Swapping residues in a minibinder for a NifU domain

The target is the NIF system FeS cluster assembly NifU N-terminal domain-containing protein from unclassified Bacteroides.

Target sequence: MVTIRKILKDCGYSDKAIAYYINRVNVGVIDKPTIQHAITGPCGDTIEYYFIIESNVIREVKFLAIGCPGIYSSGSALTTMILGKTPEQAIRLHVEDIVDFLEGVPEMKMECVVLAKKGMDEALVNL

Starting binder: QRKYLSPEEVAELIRILMPFFEEQGISQEIAYEFADVFKYELRQGYLTVEQIKEIVKKEVEEDQ

A model of the two together, with the target as the first chain:
């Protein structure tokens, strides 16, 4: 049977990225968040973060997105990596760390990772 | 080099792809799932219609 997983694999997504996308890891909203921030890229892709930050620690984080599976998997990876960290620790992450966490990202999809990181940095730098 | 498409341009390409998915024996439910993913791949210039057709044909042949 032809499945969305097989199609996404042929599009160049890693198994880990596909799993995060299909499972919608950390996709959602937070009611009354400490920070809510959205960024839109040149192509129209959007990612919107919701944070609960208490005592300089990221206690909860969720996101919504509009775009390809690459923006979803990037948001899922990044939000997973930063939970329990300080905002300063989160900002110090590099795009390469997200790529490594996802076990690779096709070169043409790198702009999704960059957008996800930039949106998070904008949200946290405005504290 | 890579060209972003408008939502209207993407919608037209999806209208072309939907009969192709049916012709390949893909159920309407699965075809809508593919359309949801492929519209953003098309919009951002990651894939062309021809590349999408090749991917789908390959997977259909491998599933036989």
């Amino acid at each position: 049977m032809v499945t969305i997983r097989k199609i996404l694999k042929d599009c160049g997504y890693s198994d880990k990225a596909i799993a995060y996308y299909i499972n919608r890891v950390n996709v959602g909203v937070i009611d009354k968040p400490t920070i809510q921030h959205a960024i839109t890229g040149p192509c129209g892709d959007t990612i919107e973060y919701y944070f609960i930050i208490e005592s300089n620690v990221i206690r909860e984080v969720k996101f919504l997105a509009i775009g390809c599976p690459g923006i979803y998997s990037s948001g899922s990876a990044l939000t997973t990596m930063i939970l329990g960290k300080t905002p300063e620790q989160a900002i110090r992450l590099h795009v390469e760390d997200i790529v490594d966490f996802l076990e690779g990202v096709p070169e043409m999809k790198m702009e999704c990772v960059v957008l996800a990181k930039k949106g998070m940095d904008e949200a946290l730098v405005n504290l | 080099q890579r060209k972003y498409l408008s939502p209207e341009e993407v919608a037209e390409l999806i209208r072309i792809l939907m009969p192709f998915f049916e012709e390949q024996g893909i159920s309407q439910e699965i075809a809508y799932e593919f359309a949801d993913v492929f519209k953003y791949e098309l919009r951002q210039g990651y894939l062309t219609v021809e590349q999408i057709k090749e991917i789908v044909k390959k997977e259909v042949e491998e599933d036989q």

All structures and binding outcomes here are computer predictions, not measurements.

Problem: The first candidate puts leucine in place of the binder's Phe38 and Glu41, isoleucine in place of Leu47 and glycine in place of Glu59. On the target, Phe38 touches Ile7, Glu41 bonds to Tyr13 and Lys109, Leu47 grazes Cys11, and Glu59 meets Val2, Lys6, Ile7 and Asp10. How does predicted binding shift, if at all?

Solution: It shifts sharply downward, with no reliable pose. Lost polar bonds and a helix loosened by glycine are plausible, inseparable causes.

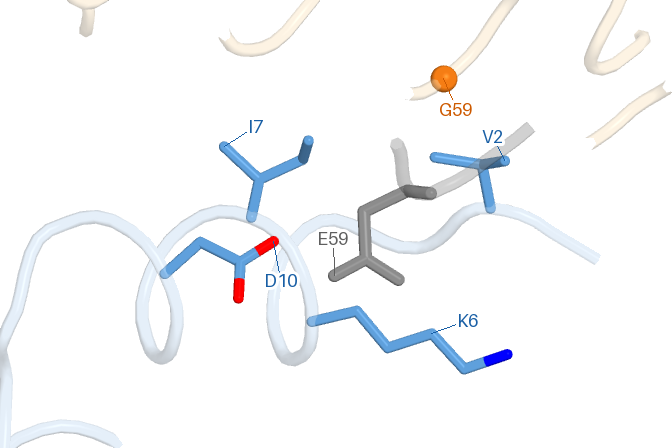
Glycine replaces Glu59 near target Lys6 and Asp10, overlaid on the earlier pose, with the old side chain gray, the new orange and the target blue. Only one of the repeated predictions is pictured each time, with dashes for its possible hydrogen bonds; the text goes by what most predictions agree on, which may be fewer bonds.

Problem: The binder's Tyr4 touches target Pro42 and Cys43 and hydrogen-bonds to Glu111. What's the verdict on lysine in its place, with asparagine in place of Glu41?

Solution: Unfavourable, with far weaker predicted binding and no dependable placement. Uncharged asparagine cannot keep the salt bridge to target Lys109, though losing the tyrosine ring may matter too.

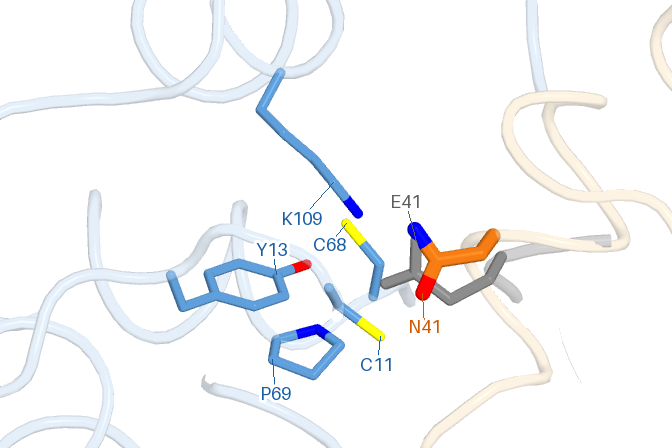
Asparagine replaces Glu41 near target Tyr13 and Lys109, overlaid on the earlier pose.

Problem: The binder's Arg2 forms a salt bridge with target Glu111. What does glycine in its place do to predicted affinity?

Solution: Reduces it. Glycine holds no lasting contact, and although binder Tyr46 gains a hydrogen bond to Glu111, this apparently cannot replace the charge pair.

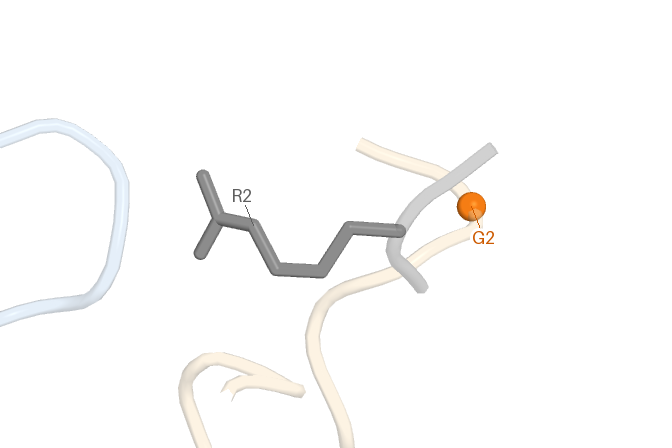
Glycine replaces Arg2, with the old binder overlaid on the new pose and no target residue close enough to draw.

Problem: Glutamine goes in place of the binder's Glu33, which touches target Ile4, and threonine in place of Glu59, which sits near the like-charged target Asp10. Which way does modelled binding move?

Solution: Upward, and this becomes the working design. Thr59 keeps the packing on target Val2, Lys6 and Ile7 and hydrogen-bonds to Asp10, while Gln33 only brushes Ile4. Relief of repulsion is a likely contributor, but neither swap is isolated.

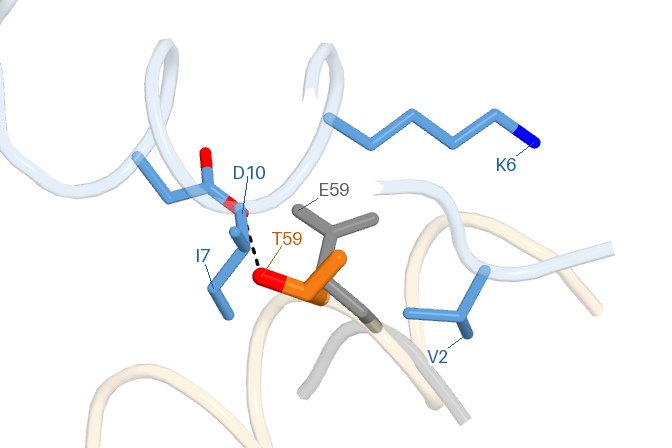
Threonine replaces Glu59 beside target Val2, Lys6, Ile7 and Asp10.

Problem: The binder's Tyr40 lies against target Ile66, Gly67 and Cys68. What's the verdict on asparagine in its place?

Solution: Unfavourable: predicted binding weakens. Asn40 hydrogen-bonds to the Gly67 backbone but misses Ile66, suggesting that the ring's hydrophobic coverage is worth more than that bond.

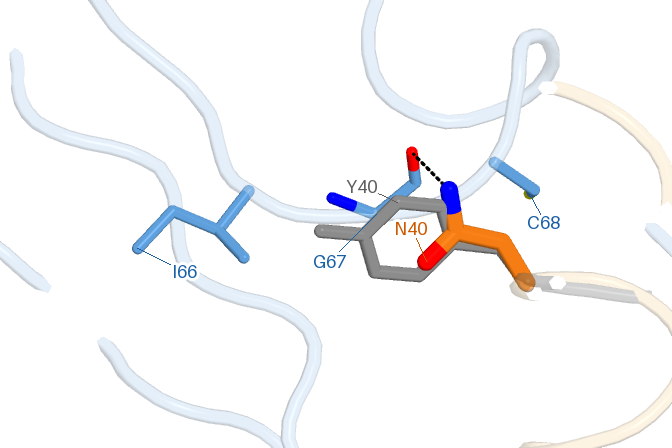
Asparagine replaces Tyr40 beside target Ile66, Gly67 and Cys68.

Problem: Leucine goes in place of the binder's Ile30, which grazes target Val2, and lysine in place of Glu62, another acid near target Asp10. What happens to predicted affinity?

Solution: It stays about the same, so the working design stands. Leu30 packs against target Val2 and Ile4, and Lys62 forms a salt bridge with Asp10. These contacts leave the lack of gain unexplained.

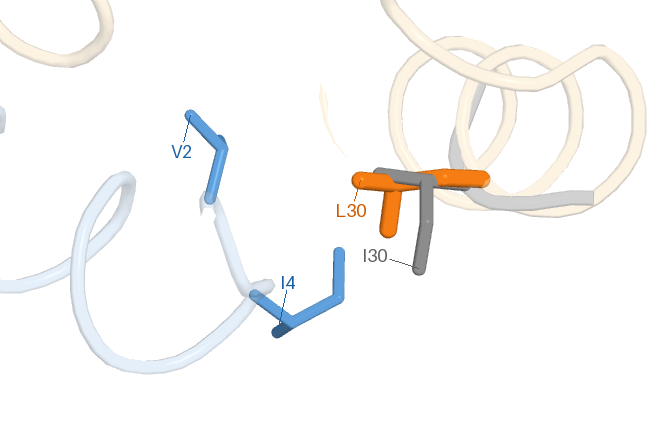
Leucine replaces Ile30 beside target Val2 and Ile4.

Problem: This candidate has valine in place of Arg2, phenylalanine in place of Tyr40, tryptophan in place of Tyr46 and tyrosine in place of Glu62. On the target, Arg2 and Tyr46 both touch Met108 and Glu111, Tyr40 covers Ile66 to Cys68, and Glu62 neighbours Asp10. How does computed binding shift?

Solution: Steeply downward, and the binder docks differently. Its Val2 and Phe40 lack stable contacts, Trp46 moves to target Gly28, Val29 and Leu64, and Tyr62 meets Cys11. No single swap can be blamed.

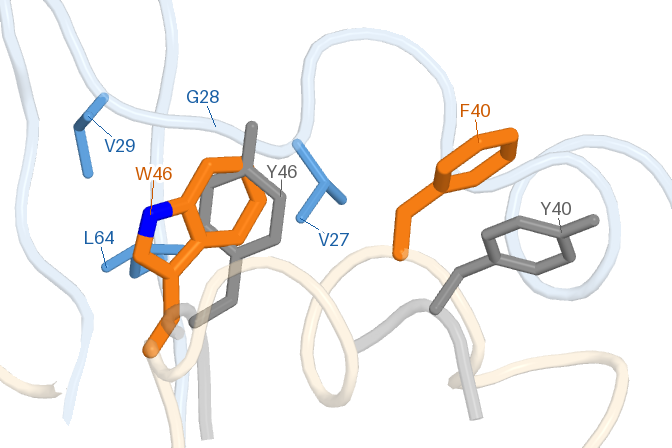
Tryptophan replaces Tyr46 and phenylalanine replaces Tyr40, with the old binder overlaid on the new pose near target Gly28, Val29 and Leu64.

Problem: Tryptophan goes in place of Phe38, lysine in place of Tyr46, serine in place of Ile55 and aspartate in place of Glu62. On the target, Phe38 and Ile55 share Ile7, Tyr46 touches Met108, Lys109 and Glu111, and Glu62 lies near Asp10. What's the verdict?

Solution: Strongly unfavourable in the prediction, which finds no trustworthy pose. Changing both partners of Ile7 may spoil hydrophobic packing, although the other swaps could contribute.

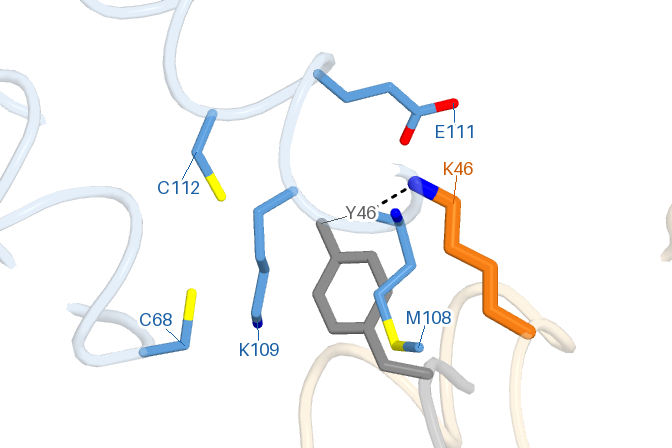
Lysine replaces Tyr46 near target Met108, Lys109 and Glu111.

Problem: Glycine goes in place of Arg2, tyrosine in place of Phe38, histidine in place of Tyr40 and aspartate in place of Glu41. The old residues' target partners include Glu111, Ile7, Ile66 and Lys109, respectively. What does this do to expected affinity?

Solution: Greatly reduces it, leaving the pose uncertain. Gly2 is already costly alone, and the shorter Asp41 may struggle to reach its partners.

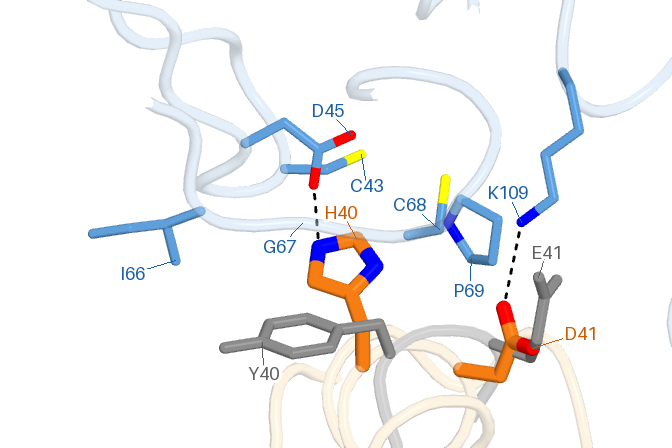
Histidine replaces Tyr40 and aspartate replaces Glu41 near target Ile66, Cys68 and Lys109.

Problem: The binder's Phe34 touches target Val2, Thr3, Ile4 and Ile7. How does predicted binding shift with leucine in its place?

Solution: It shifts upward, and Leu34 joins the working design. Leucine touches only Ile4 and Ile7, so added contact is not the explanation. A smaller hydrophobic side chain may simply fit more comfortably.

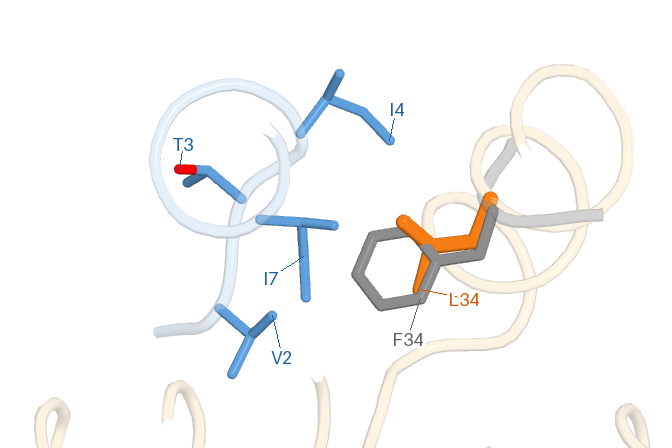
Leucine replaces Phe34 beside target Val2, Thr3, Ile4 and Ile7.

Problem: The binder's Tyr46 now packs against target Cys68, Met108, Lys109 and Glu111, hydrogen-bonding to the last. What's the verdict on lysine in its place, as the only swap?

Solution: Unfavourable, with much weaker modelled binding. Lys46 gains a salt bridge to Glu111 but loses Cys68 and brings positive charge near target Lys109. Repulsion and the missing ring probably outweigh the bridge.

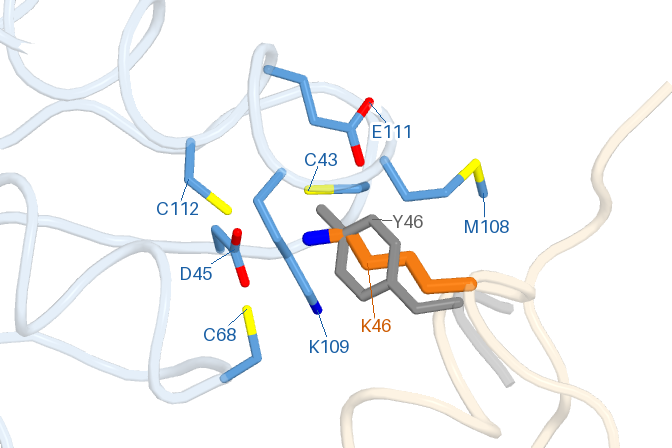
Lysine replaces Tyr46 among target Cys68, Met108, Lys109 and Glu111.

Problem: Phenylalanine goes in place of Val37, tryptophan in place of Leu47, tyrosine in place of Ile55 and glutamate in place of Thr59. On the target, Val37 touches Tyr21 and Pro69, Leu47 grazes Cys11, Ile55 meets Asp10 and Cys11, and Thr59 bonds to Asp10. What happens to predicted affinity?

Solution: It drops heavily. The new rings all find target contacts, Phe37 reaching Ile4, Ile7 and Leu8, but binder Leu34 loses Ile4. Glu59 pairs with Lys6 yet again faces Asp10. Crowding and repulsion may both contribute.

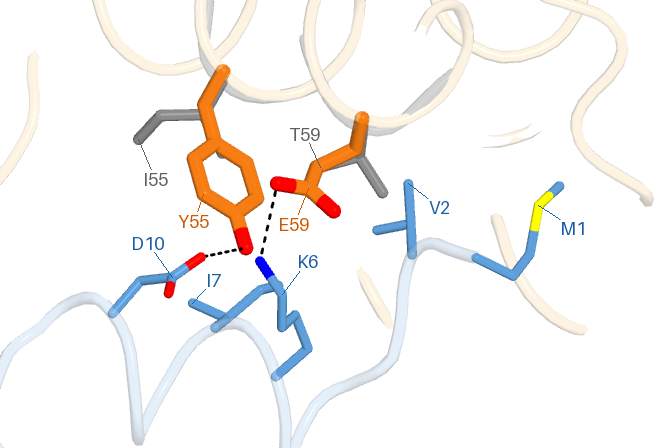
Glutamate replaces Thr59 and tyrosine replaces Ile55 near target Lys6, Ile7 and Asp10, with the old binder overlaid on the new pose.

Problem: With alanine in place of the binder's Tyr40, which covers target Ile66, Gly67 and Cys68, how does computed binding shift?

Solution: Downward. Like asparagine, alanine keeps Gly67 and Cys68 but loses Ile66, again suggesting that reach matters here.

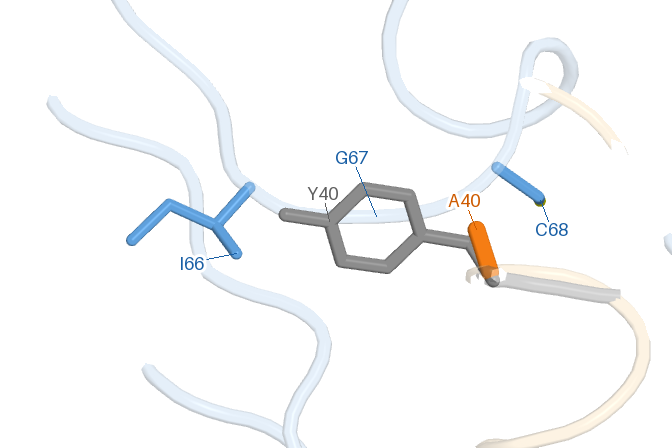
Alanine replaces Tyr40 beside target Ile66, Gly67 and Cys68.

Problem: The binder's Ile30 only skims target Val2 and Ile4. What's the verdict on proline in its place?

Solution: Very unfavourable for predicted binding. Pro30 makes no lasting contact, and binder Asp63 loses its packing on Val2. Proline lacks a backbone hydrogen-bond donor and probably distorts the binder's second helix.

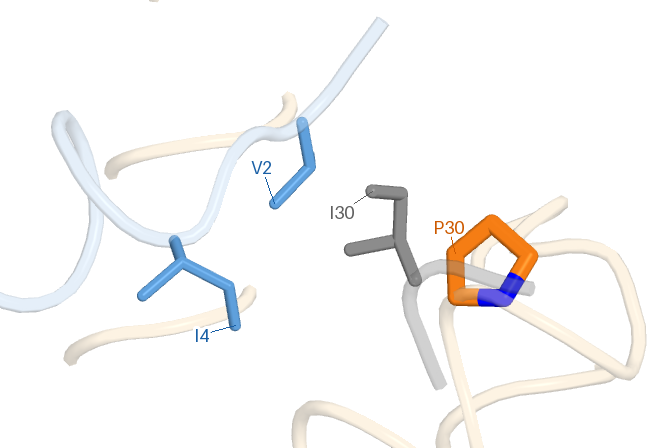
Proline replaces Ile30 near target Val2 and Ile4.

Problem: Glutamine goes in place of Ile30, phenylalanine in place of Leu34, alanine in place of Gly45 and tyrosine in place of Glu62. On the target, Ile30 grazes Val2 and Ile4, Leu34 touches Ile4 and Ile7, Gly45 brushes Met108, and Glu62 neighbours Asp10. What does this do to modelled affinity?

Solution: Lowers it greatly, and no convincing pose emerges. Phe34 reverses an earlier gain, and alanine may strain the loop where glycine sat, but their shares are unknown.

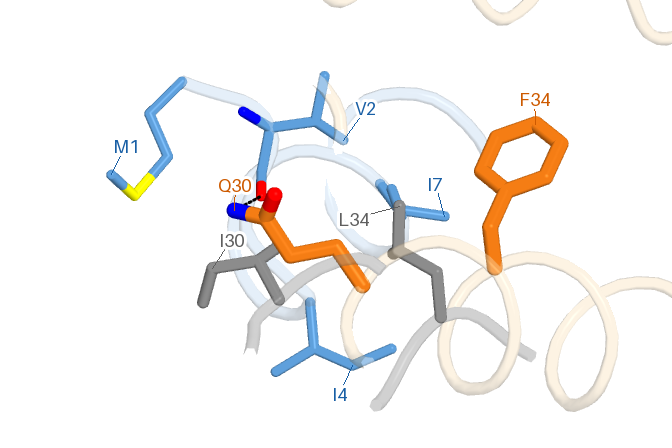
Phenylalanine replaces Leu34 and glutamine replaces Ile30 near target Val2, Ile4 and Ile7.

Problem: Leucine goes in place of Ile30, alanine in place of Gln44, histidine in place of Tyr46 and lysine in place of Glu62. On the target, Ile30 grazes Val2 and Ile4, Gln44 touches Cys43, Tyr46 spans Cys68, Met108, Lys109 and Glu111, and Glu62 neighbours Asp10. How does predicted binding shift?

Solution: Upward, and all four swaps are kept. His46 hydrogen-bonds to target Lys109, Glu111 and the Met108 backbone. Leu30 covers Val2 to Ile4, Lys62 pairs with Asp10, Ala44 retains Cys43, and binder Arg43 reaches the Cys43 backbone. Leu30 with Lys62 made little difference earlier, which points toward His46 or Ala44 without isolating either.

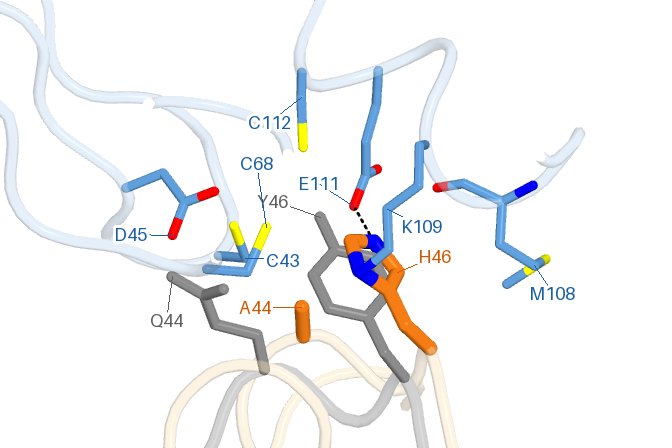
Histidine replaces Tyr46 and alanine replaces Gln44 near target Cys43, Met108, Lys109 and Glu111.

This candidate is the best overall, predicted to bind far better than the start. It carries Leu30, Gln33, Leu34, Ala44, His46, Thr59 and Lys62.

Final binder: QRKYLSPEEVAELIRILMPFFEEQGISQELAYQLADVFKYELRAGHLTVEQIKEIVKKTVEKDQ

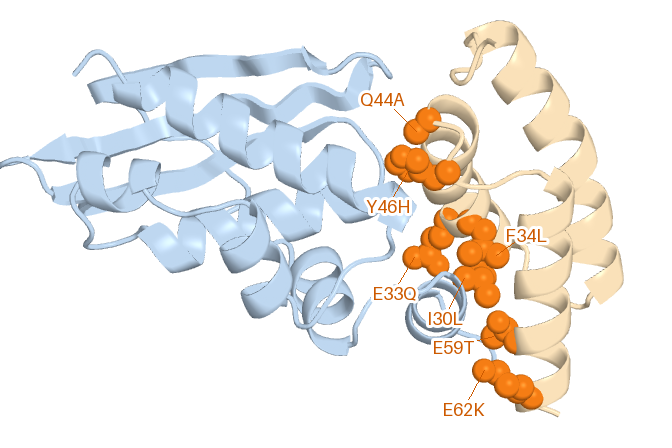
The final complex shows the target in pale blue, the binder in pale orange and the changed side chains as orange spheres.

The predictions favor hydrophobic side chains at binder positions 30, 34 and 38 against target Val2, Ile4 and Ile7, with leucine preferred over phenylalanine at 34. They favor tyrosine at 40, reaching target Ile66, and arginine over glycine at 2. Position 46 seems to suit a hydrogen-bonding ring, histidine or tyrosine, between target Lys109 and Glu111. Binder Glu41, bonded to target Tyr13 and Lys109, and Thr59 and Lys62, facing Asp10, also carry the interface, though none is tested alone.

The predictions argue against proline at binder position 30, lysine at 46 and short side chains at 40, and more tentatively against acids facing target Asp10 or several bulky additions at once.